The binder covers a surface where a β-strand of the target runs alongside a helix. The target is the KEOPS complex Pcc1-like subunit from Thermoplasmata, and the binder is a nanobody. Nothing here is measured in the laboratory: structures and effects on binding alike are computed.

Target sequence: MNTFTKKIVLTISFDSEKQSCIIAGSLKPEMQKDIPHVKIVLKQNKEKIILEFSAMQTNVLRAAINSYVRWIETAYSINCI

Starting nanobody: QVQLQESGGGTVQPGGSLKLSCSAAPERISSFAIVGWFRQAPGQEREFVAGINKKGSITYYADSVKGRFTISRDNAMNAVYLQMNSVKAEDTAVYYCAADDDSLLGFEEEDYAYWGQGTQVTVSS

Folding the sequences together gives this model.
């Protein structure tokens, strides 16, 4: 019996590399929290943040992705004031 | 009342490129919180391909298409696009556009409230 790992790759584009660095820095403490059954990898490339999510179950994957996206949108709104 | 319409499907050779588009009426496609592409090959379940948020700042892809397909939006043209490059035989499927008013992201069918009729993409030599 084979179990497939679901993997989703998010690319988040910011207006500048400086903004991307600020948001990535804010994400790193959240990523140190142990989230059961999901693996999250952050990569940074200039004005972009790339997040790779891997999980065995789609509902776990969706919850983790939504949590991170909401966090990023909040952080972005604060930095644009 | 919302209707999504796909276009741009057809036959393409392996290694080739094809650009799909999705529009909406009476609402503009840009008004939705998320827009995504799914595909269904014969005898297979419909699977997620790519998605984009309202601002266009977040794009996301199934692992099987990353690096080959690009989702984008053009608000002036009232369209969301799926650029398919380096296509393979396994990309042969009916491609569906989907949208939702209120989701943050979506990569499952139940995440999307509105669906198009689908457009056939056939990769053949």
């Amino acid at each position: 019996m084979n179990t497939f790992t679901k993997k989703i790759v998010l690319t988040i584009s910011f207006d500048s590399e400086k903004q991307s660095c600020i948001i990535a820095g804010s994400l790193k403490p959240e990523m140190q929290k142990d989230i059961p059954h999901v693996k999250i990898v952050l990569k940074q490339n200039k004005e972009k943040i790339i997040l790779e999510f891997s999980a065995m179950q789609t509902n776990v994957l969706r919850a983790a992705i939504n949590s991170y996206v909401r966090w990023i949108e909040t952080a972005y709104s604060i930095n644009c004031i | 009342q919302v209707q999504l319409q796909e276009s741009g499907g057809g036959t393409v050779q392996p290694g080739g490129s094809l650009k799909l588009s999705c529009s909406a009426a009476p609402e503009r496609i840009s008004s939705f919180a998320i827009v995504g592409w799914f595909r269904q090959a014969p005898g297979q379940e419909r699977e997620f391909v790519a998605g984009i948020n309202k601002k266009g700042s977040i794009t996301y892809y199934a692992d099987s298409v990353k690096g080959r397909f690009t989702i984008s939006r053009d608000n002036a043209m009232n369209a969301v696009y799926l650029q398919m490059n380096s296509v393979k035989a396994e990309d042969t499927a009916v491609y569906y556009c989907a949208a939702d008013d209120d989701s943050l992201l979506g990569f499952e069918e139940e995440d999307y409230a509105y669906w198009g009729q689908g457009t056939q993409v056939t990769v053949s030599s």

Residues are numbered sequentially along each chain, not by an antibody scheme. Binder S57, T59 and Y61, in and just after CDR2, pair backbone to backbone with target strand residues S13, T11 and V9. The binder's CDR3 lies against the target helix, from T58 to N66. Each variant is built from and compared with the parent sequence, meaning the best design so far.

## Variant 1: K55Y and E108S

Binder K55 in CDR2 has no lasting contact with the target. E108 in CDR3 hydrogen-bonds to target T58 and forms a salt bridge with R62. What do K55Y and E108S do together?

Prediction: The variant ranks worse and cannot be placed reliably on the target. Losing the charge opposite R62 may contribute, but the effects of the two mutations cannot be separated.

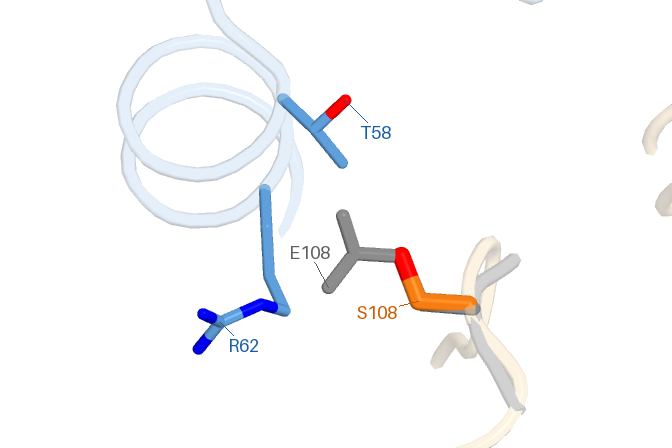
E108S near target T58 and R62, overlaid on the parent's pose, with the old side chain gray, the new one orange and target residues blue. The close-ups each come from a single predicted structure, whose polar contacts are dashed; only those that persist from model to model count as bonds in the text.

## Variant 2: D111N

Binder D111 in CDR3 also forms a salt bridge with target R62. How does D111N fare?

Prediction: There is a large predicted loss, and the binding position is uncertain. Asparagine has nearly the shape of aspartate but no charge, which suggests that the charge matters here.

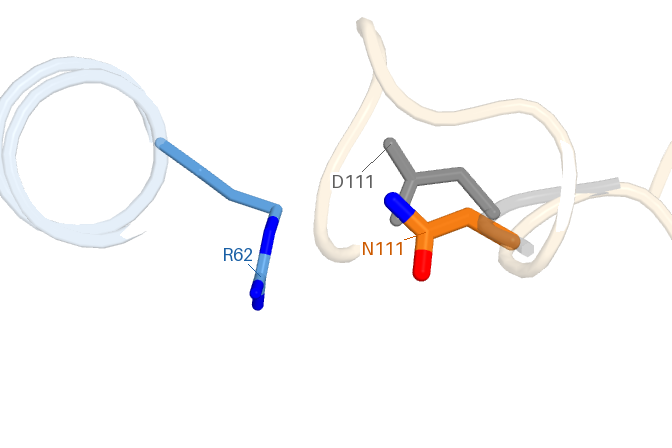
D111N beside target R62, overlaid on the parent's pose.

## Variant 3: S57W

Binder S57 in CDR2 shares a backbone hydrogen bond with target S13. What follows from S57W, which adds a large aromatic side chain?

Prediction: The ranking is about the same, and the mutation is not kept. Tryptophan preserves the backbone bond and reaches target I12, I72 and E73. Added contact does not necessarily raise predicted affinity.

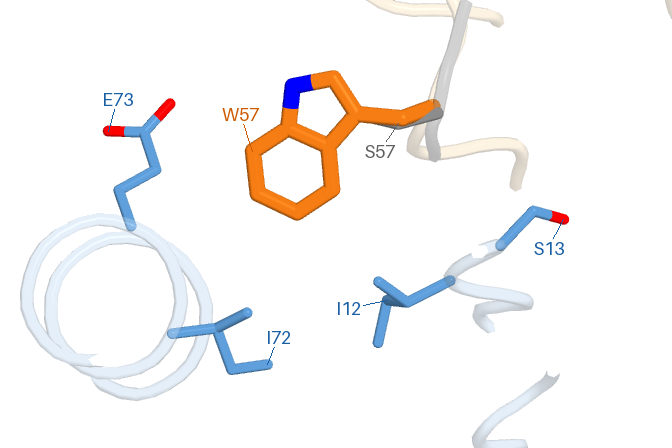
S57W with target I12, S13, I72 and E73.

## Variant 4: I58V

Binder I58 in CDR2 rests against target L10 and I12 on the strand and V69 on the helix. What is the effect of I58V?

Prediction: It underperforms in silico, with no dependable model of the complex. Valine is one carbon smaller and may fill this hydrophobic patch less completely.

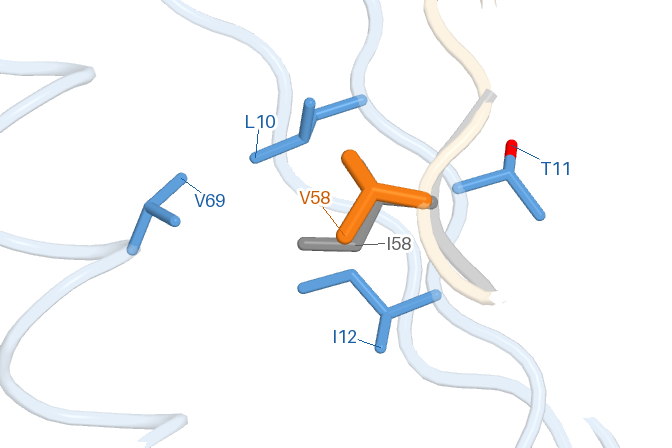
I58V among target L10, T11, I12 and V69.

## Variant 5: S57L

Binder S57 meets target S13 through its backbone. Does the aliphatic side chain of S57L make a difference?

Prediction: Predicted affinity is essentially unchanged, so serine stays. Leucine retains the backbone bond and touches target Y76. As with tryptophan, hydrophobic bulk seems to offer little here.

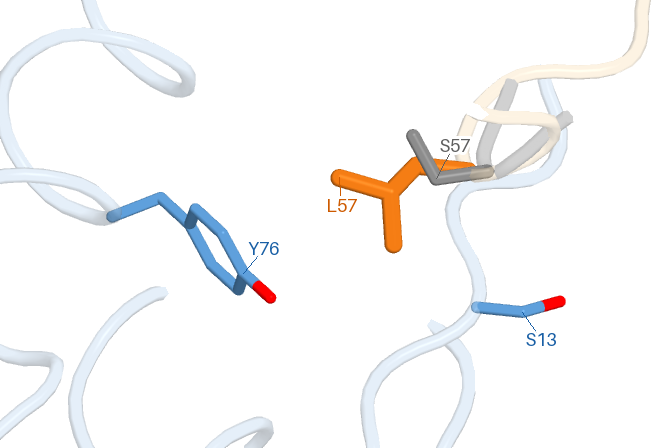
S57L with target S13 and Y76.

## Variant 6: N53L and Y60L

In the binder's CDR2, N53 has no consistent target partner, while Y60 leans on target L10. What happens with N53L and Y60L combined?

Prediction: The pair ranks about level with the parent sequence and is not carried forward. L53 only grazes target V69, L60 contacts target I8 and L10, and binder T59 gains a hydrogen bond to the backbone of target T11. The mutations could each be neutral, or they could cancel.

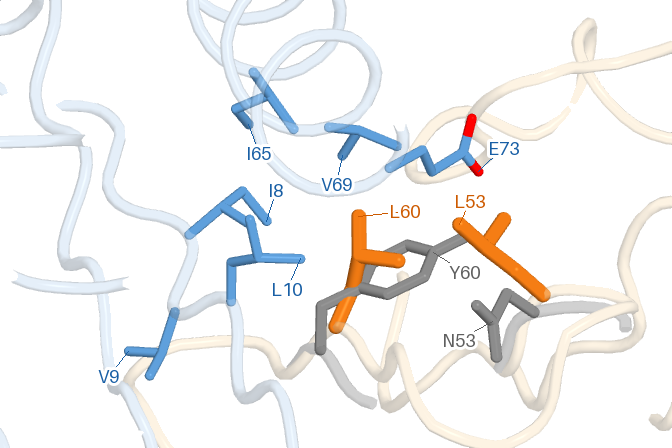
Y60L and N53L with target I8, L10, I65 and V69.

## Variant 7: E108Y

Binder E108 engages target T58 and pairs its charge with R62. How does E108Y compare?

Prediction: Predicted affinity is lower, and the new contacts cannot be assigned with confidence. Tyrosine is bulkier and cannot form the salt bridge, either of which could account for the result.

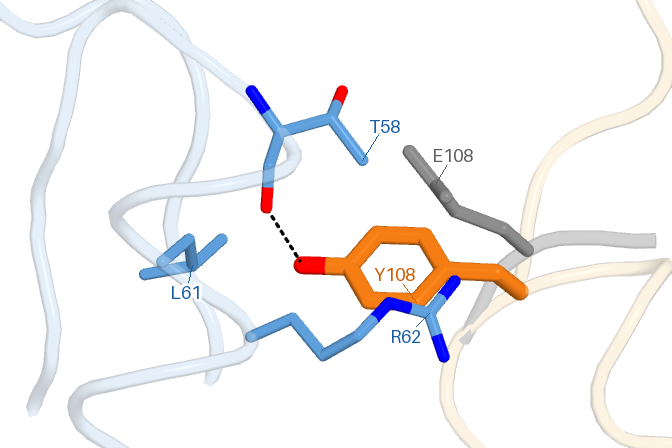
E108Y near target T58, L61 and R62.

## Variant 8: Y60L

The ring of binder Y60 lies against target L10. What does Y60L do by itself?

Prediction: It ranks better, and Y60L enters the parent sequence. Leucine contacts both I8 and L10 of the target, although binder I58 loses contact with L10 and E108 loses its hydrogen bond to target T58. A branched aliphatic side chain probably fits this strand better than the ring. The result also suggests that N53L offsets the benefit in variant 6.

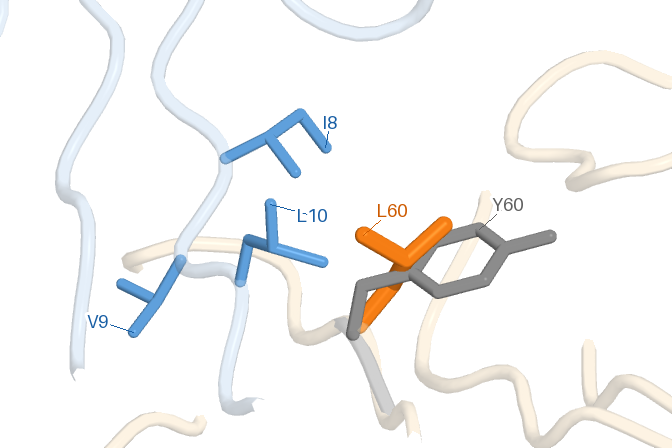
Y60L against target I8, V9 and L10.

## Variant 9: L60Y and E108S

Binder L60 now touches target I8 and L10, while E108 rests on target T58 and forms a salt bridge with R62. What comes of combining the reversal L60Y with E108S?

Prediction: The result is a predicted loss. Tyrosine gives up I8, serine only brushes T58 and R62, and binder E110 takes up a salt bridge with R62. Undoing Y60L may be enough to explain the drop, so the share due to E108S is unknown.

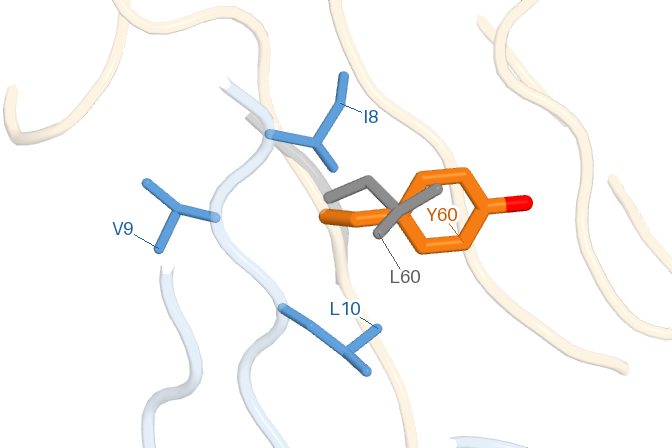
L60Y against target I8, V9 and L10.

## Variant 10: I58N

In the current parent sequence, binder I58 sits against target I12. How does the polar mutation I58N perform?

Prediction: It ranks far worse, and no reliable binding arrangement emerges. An amide probably pays to shed its water in this nonpolar spot without finding hydrogen-bond partners in return.

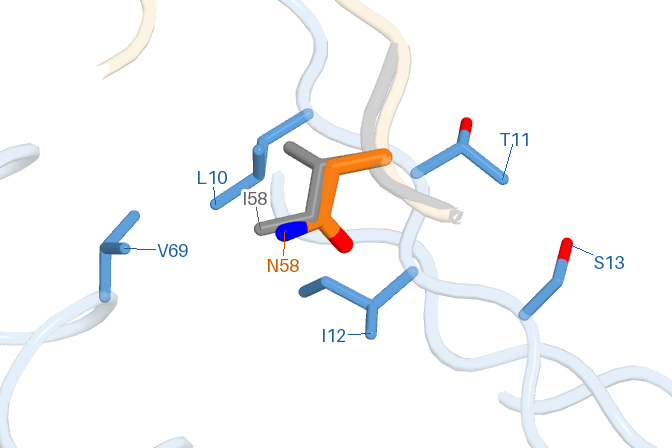
I58N near target L10, I12 and V69, overlaid on the parent's pose.

## Variant 11: F107Y

Binder F107 in CDR3 nestles among target I8, L61, R62 and I65. What does the added hydroxyl of F107Y do?

Prediction: The variant underperforms in silico. Tyrosine hydrogen-bonds to the backbone of R62 and still contacts I8, R62 and I65, but loses L61. The new bond apparently does not repay the cost of fitting a hydroxyl into a mostly hydrophobic site.

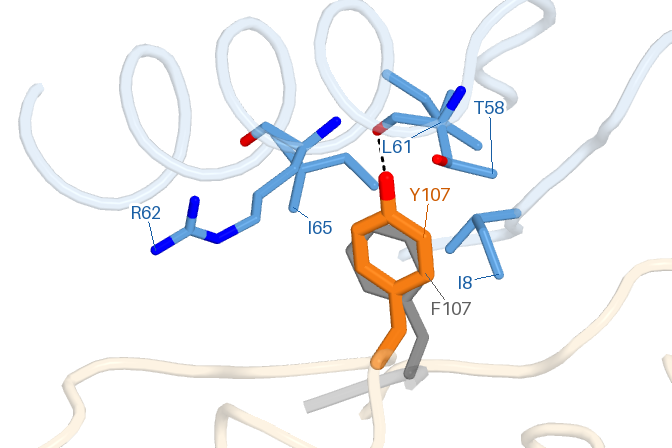
F107Y among target I8, T58, L61, R62 and I65.

## Variant 12: S57N

Binder S57 still pairs with the backbone of target S13. What about S57N, which keeps the position polar?

Prediction: Predicted affinity is higher, and S57N joins Y60L in the parent sequence. Asparagine makes the same backbone bond and nothing new, so the contacts do not explain the gain.

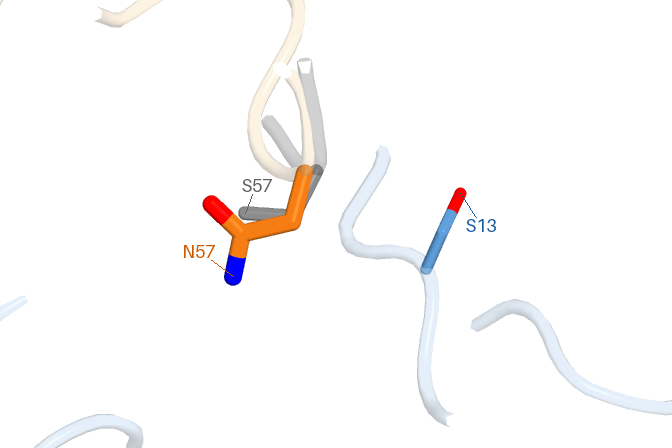
S57N beside target S13.

## Variant 13: I58H

Binder I58 remains in contact with target I12. How does I58H, with its imidazole ring, fare?

Prediction: The predicted loss is large, and the binder's placement is unresolved. Taken with valine and asparagine, histidine suggests that this site needs both the hydrophobicity and the size of isoleucine, with polarity costing the most.

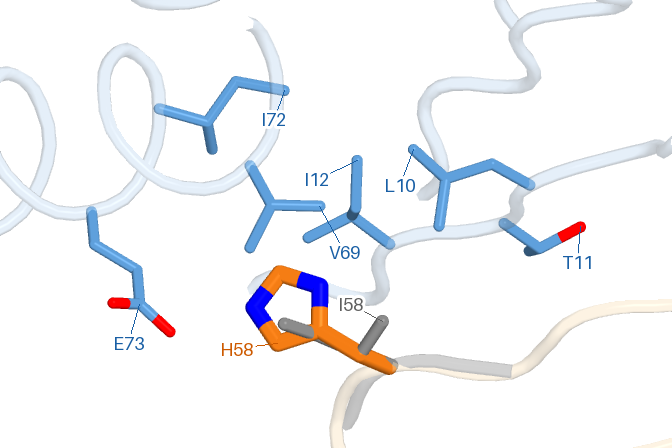
I58H near target L10, I12, V69 and I72, overlaid on the parent's pose.

## Variant 14: L104S and F107L

In CDR3 of the parent sequence, L104 touches target V69, and F107 contacts target I8, T58, L61, R62 and I65. What results when L104S and F107L shrink both side chains?

Prediction: This variant outperforms the parent sequence in silico, and both mutations are kept. S104 only skims target R62 and N66, while L107 retains the ring's partners except I65, which binder L60 now reaches. Binder L105 leaves target V69 and forms hydrogen bonds from its backbone to R62 and N66. Smaller side chains may let the loop settle against the helix, but neither mutation can be credited alone.

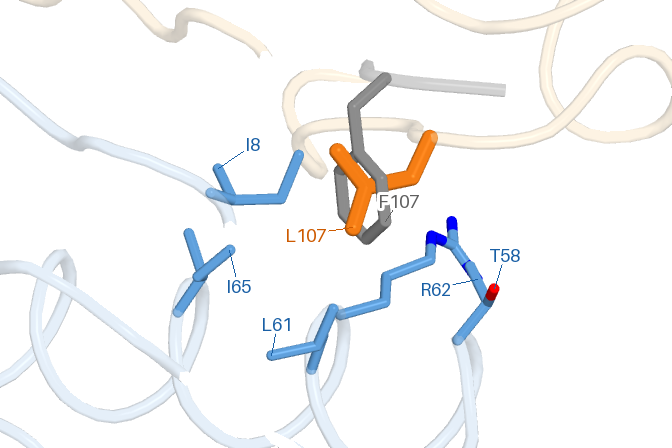
F107L among target I8, T58, L61, R62 and I65.

## Variant 15: D111T

Binder D111 now lies against target R62 as well as forming a salt bridge with it. What is the effect of D111T?

Prediction: Predicted affinity is far lower. Threonine makes no lasting target contact, binder L105 loses its backbone bonds to target R62 and N66, and L107 parts from target T58. Binder E108 picks up a salt bridge with R62, evidently without compensating. As with D111N, the missing carboxylate is the likely cause.

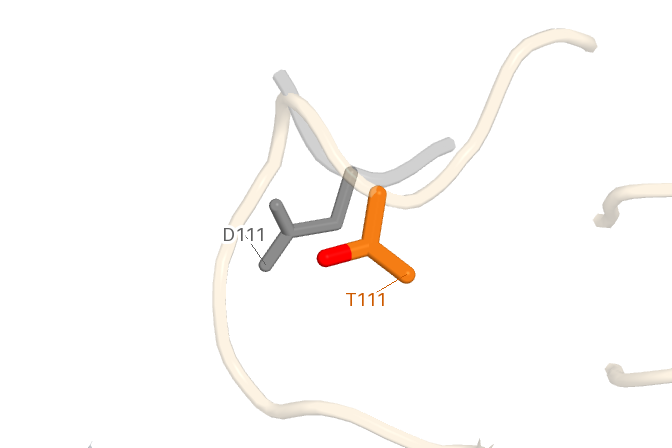
D111T, with the parent binder overlaid on the variant's pose.

## Variant 16: G106M

Binder G106 in CDR3 makes only glancing contact with target R62. What happens when G106M gives it a long side chain?

Prediction: The variant ranks far worse. Methionine finds no stable partner on the target. Binder L105 gains contact with target I65 and V69 but loses its backbone bond to R62, and D111 no longer lies snugly against that arginine. Glycine may permit a loop shape that methionine disrupts.

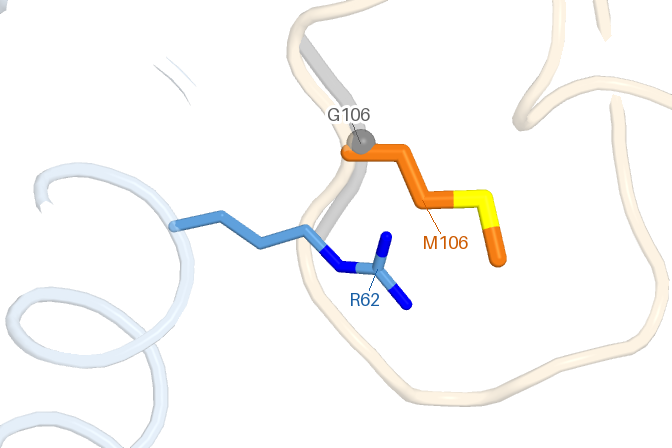
G106M beside target R62.

## What the predictions favor

The best design is variant 14, which carries S57N, Y60L, L104S and F107L. It ranks far better than the starting nanobody, and its interface is predicted with moderate confidence.

Final sequence: QVQLQESGGGTVQPGGSLKLSCSAAPERISSFAIVGWFRQAPGQEREFVAGINKKGNITLYADSVKGRFTISRDNAMNAVYLQMNSVKAEDTAVYYCAADDDSSLGLEEEDYAYWGQGTQVTVSS

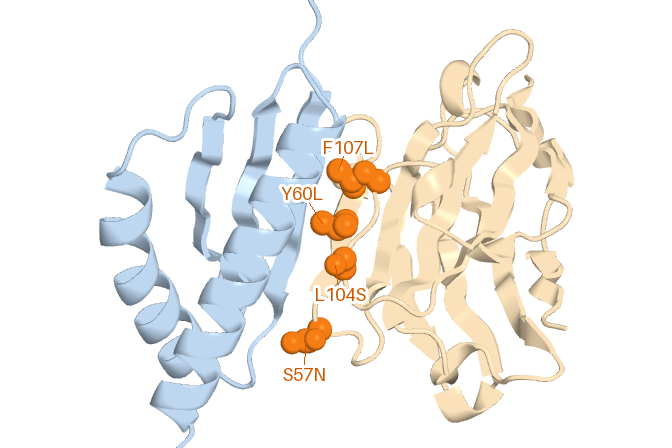
The final complex, with the target pale blue, the binder pale orange and side chains that differ from the start as orange spheres.

Along the target strand, the predictions favor backbone pairing from binder positions 57, 59, 61 and 63 to target S13, T11, V9 and K7. Asparagine ranks best of the residues tried at 57, where hydrophobic bulk brings no benefit. The neighboring nonpolar surface favors isoleucine at 58 and leucine at 60. In the model, framework F48 also contacts target I8 and K66 forms a salt bridge with target E52, though no variant tests either.

Along the helix, the predictions favor a CDR3 arranged around target R62: aspartate at 111 for the salt bridge, glycine at 106, and the L105 backbone within reach of target R62 and N66. Position 107 suits a nonpolar side chain, with leucine favored in combination with serine at 104. Glutamate remains the best-supported choice at 108, beside target T58.

The changes to avoid most are a polar residue at 58, loss of the charge at 111 and a long side chain at 106. Valine at 58 and tyrosine at 107 or 108 also lower predicted affinity.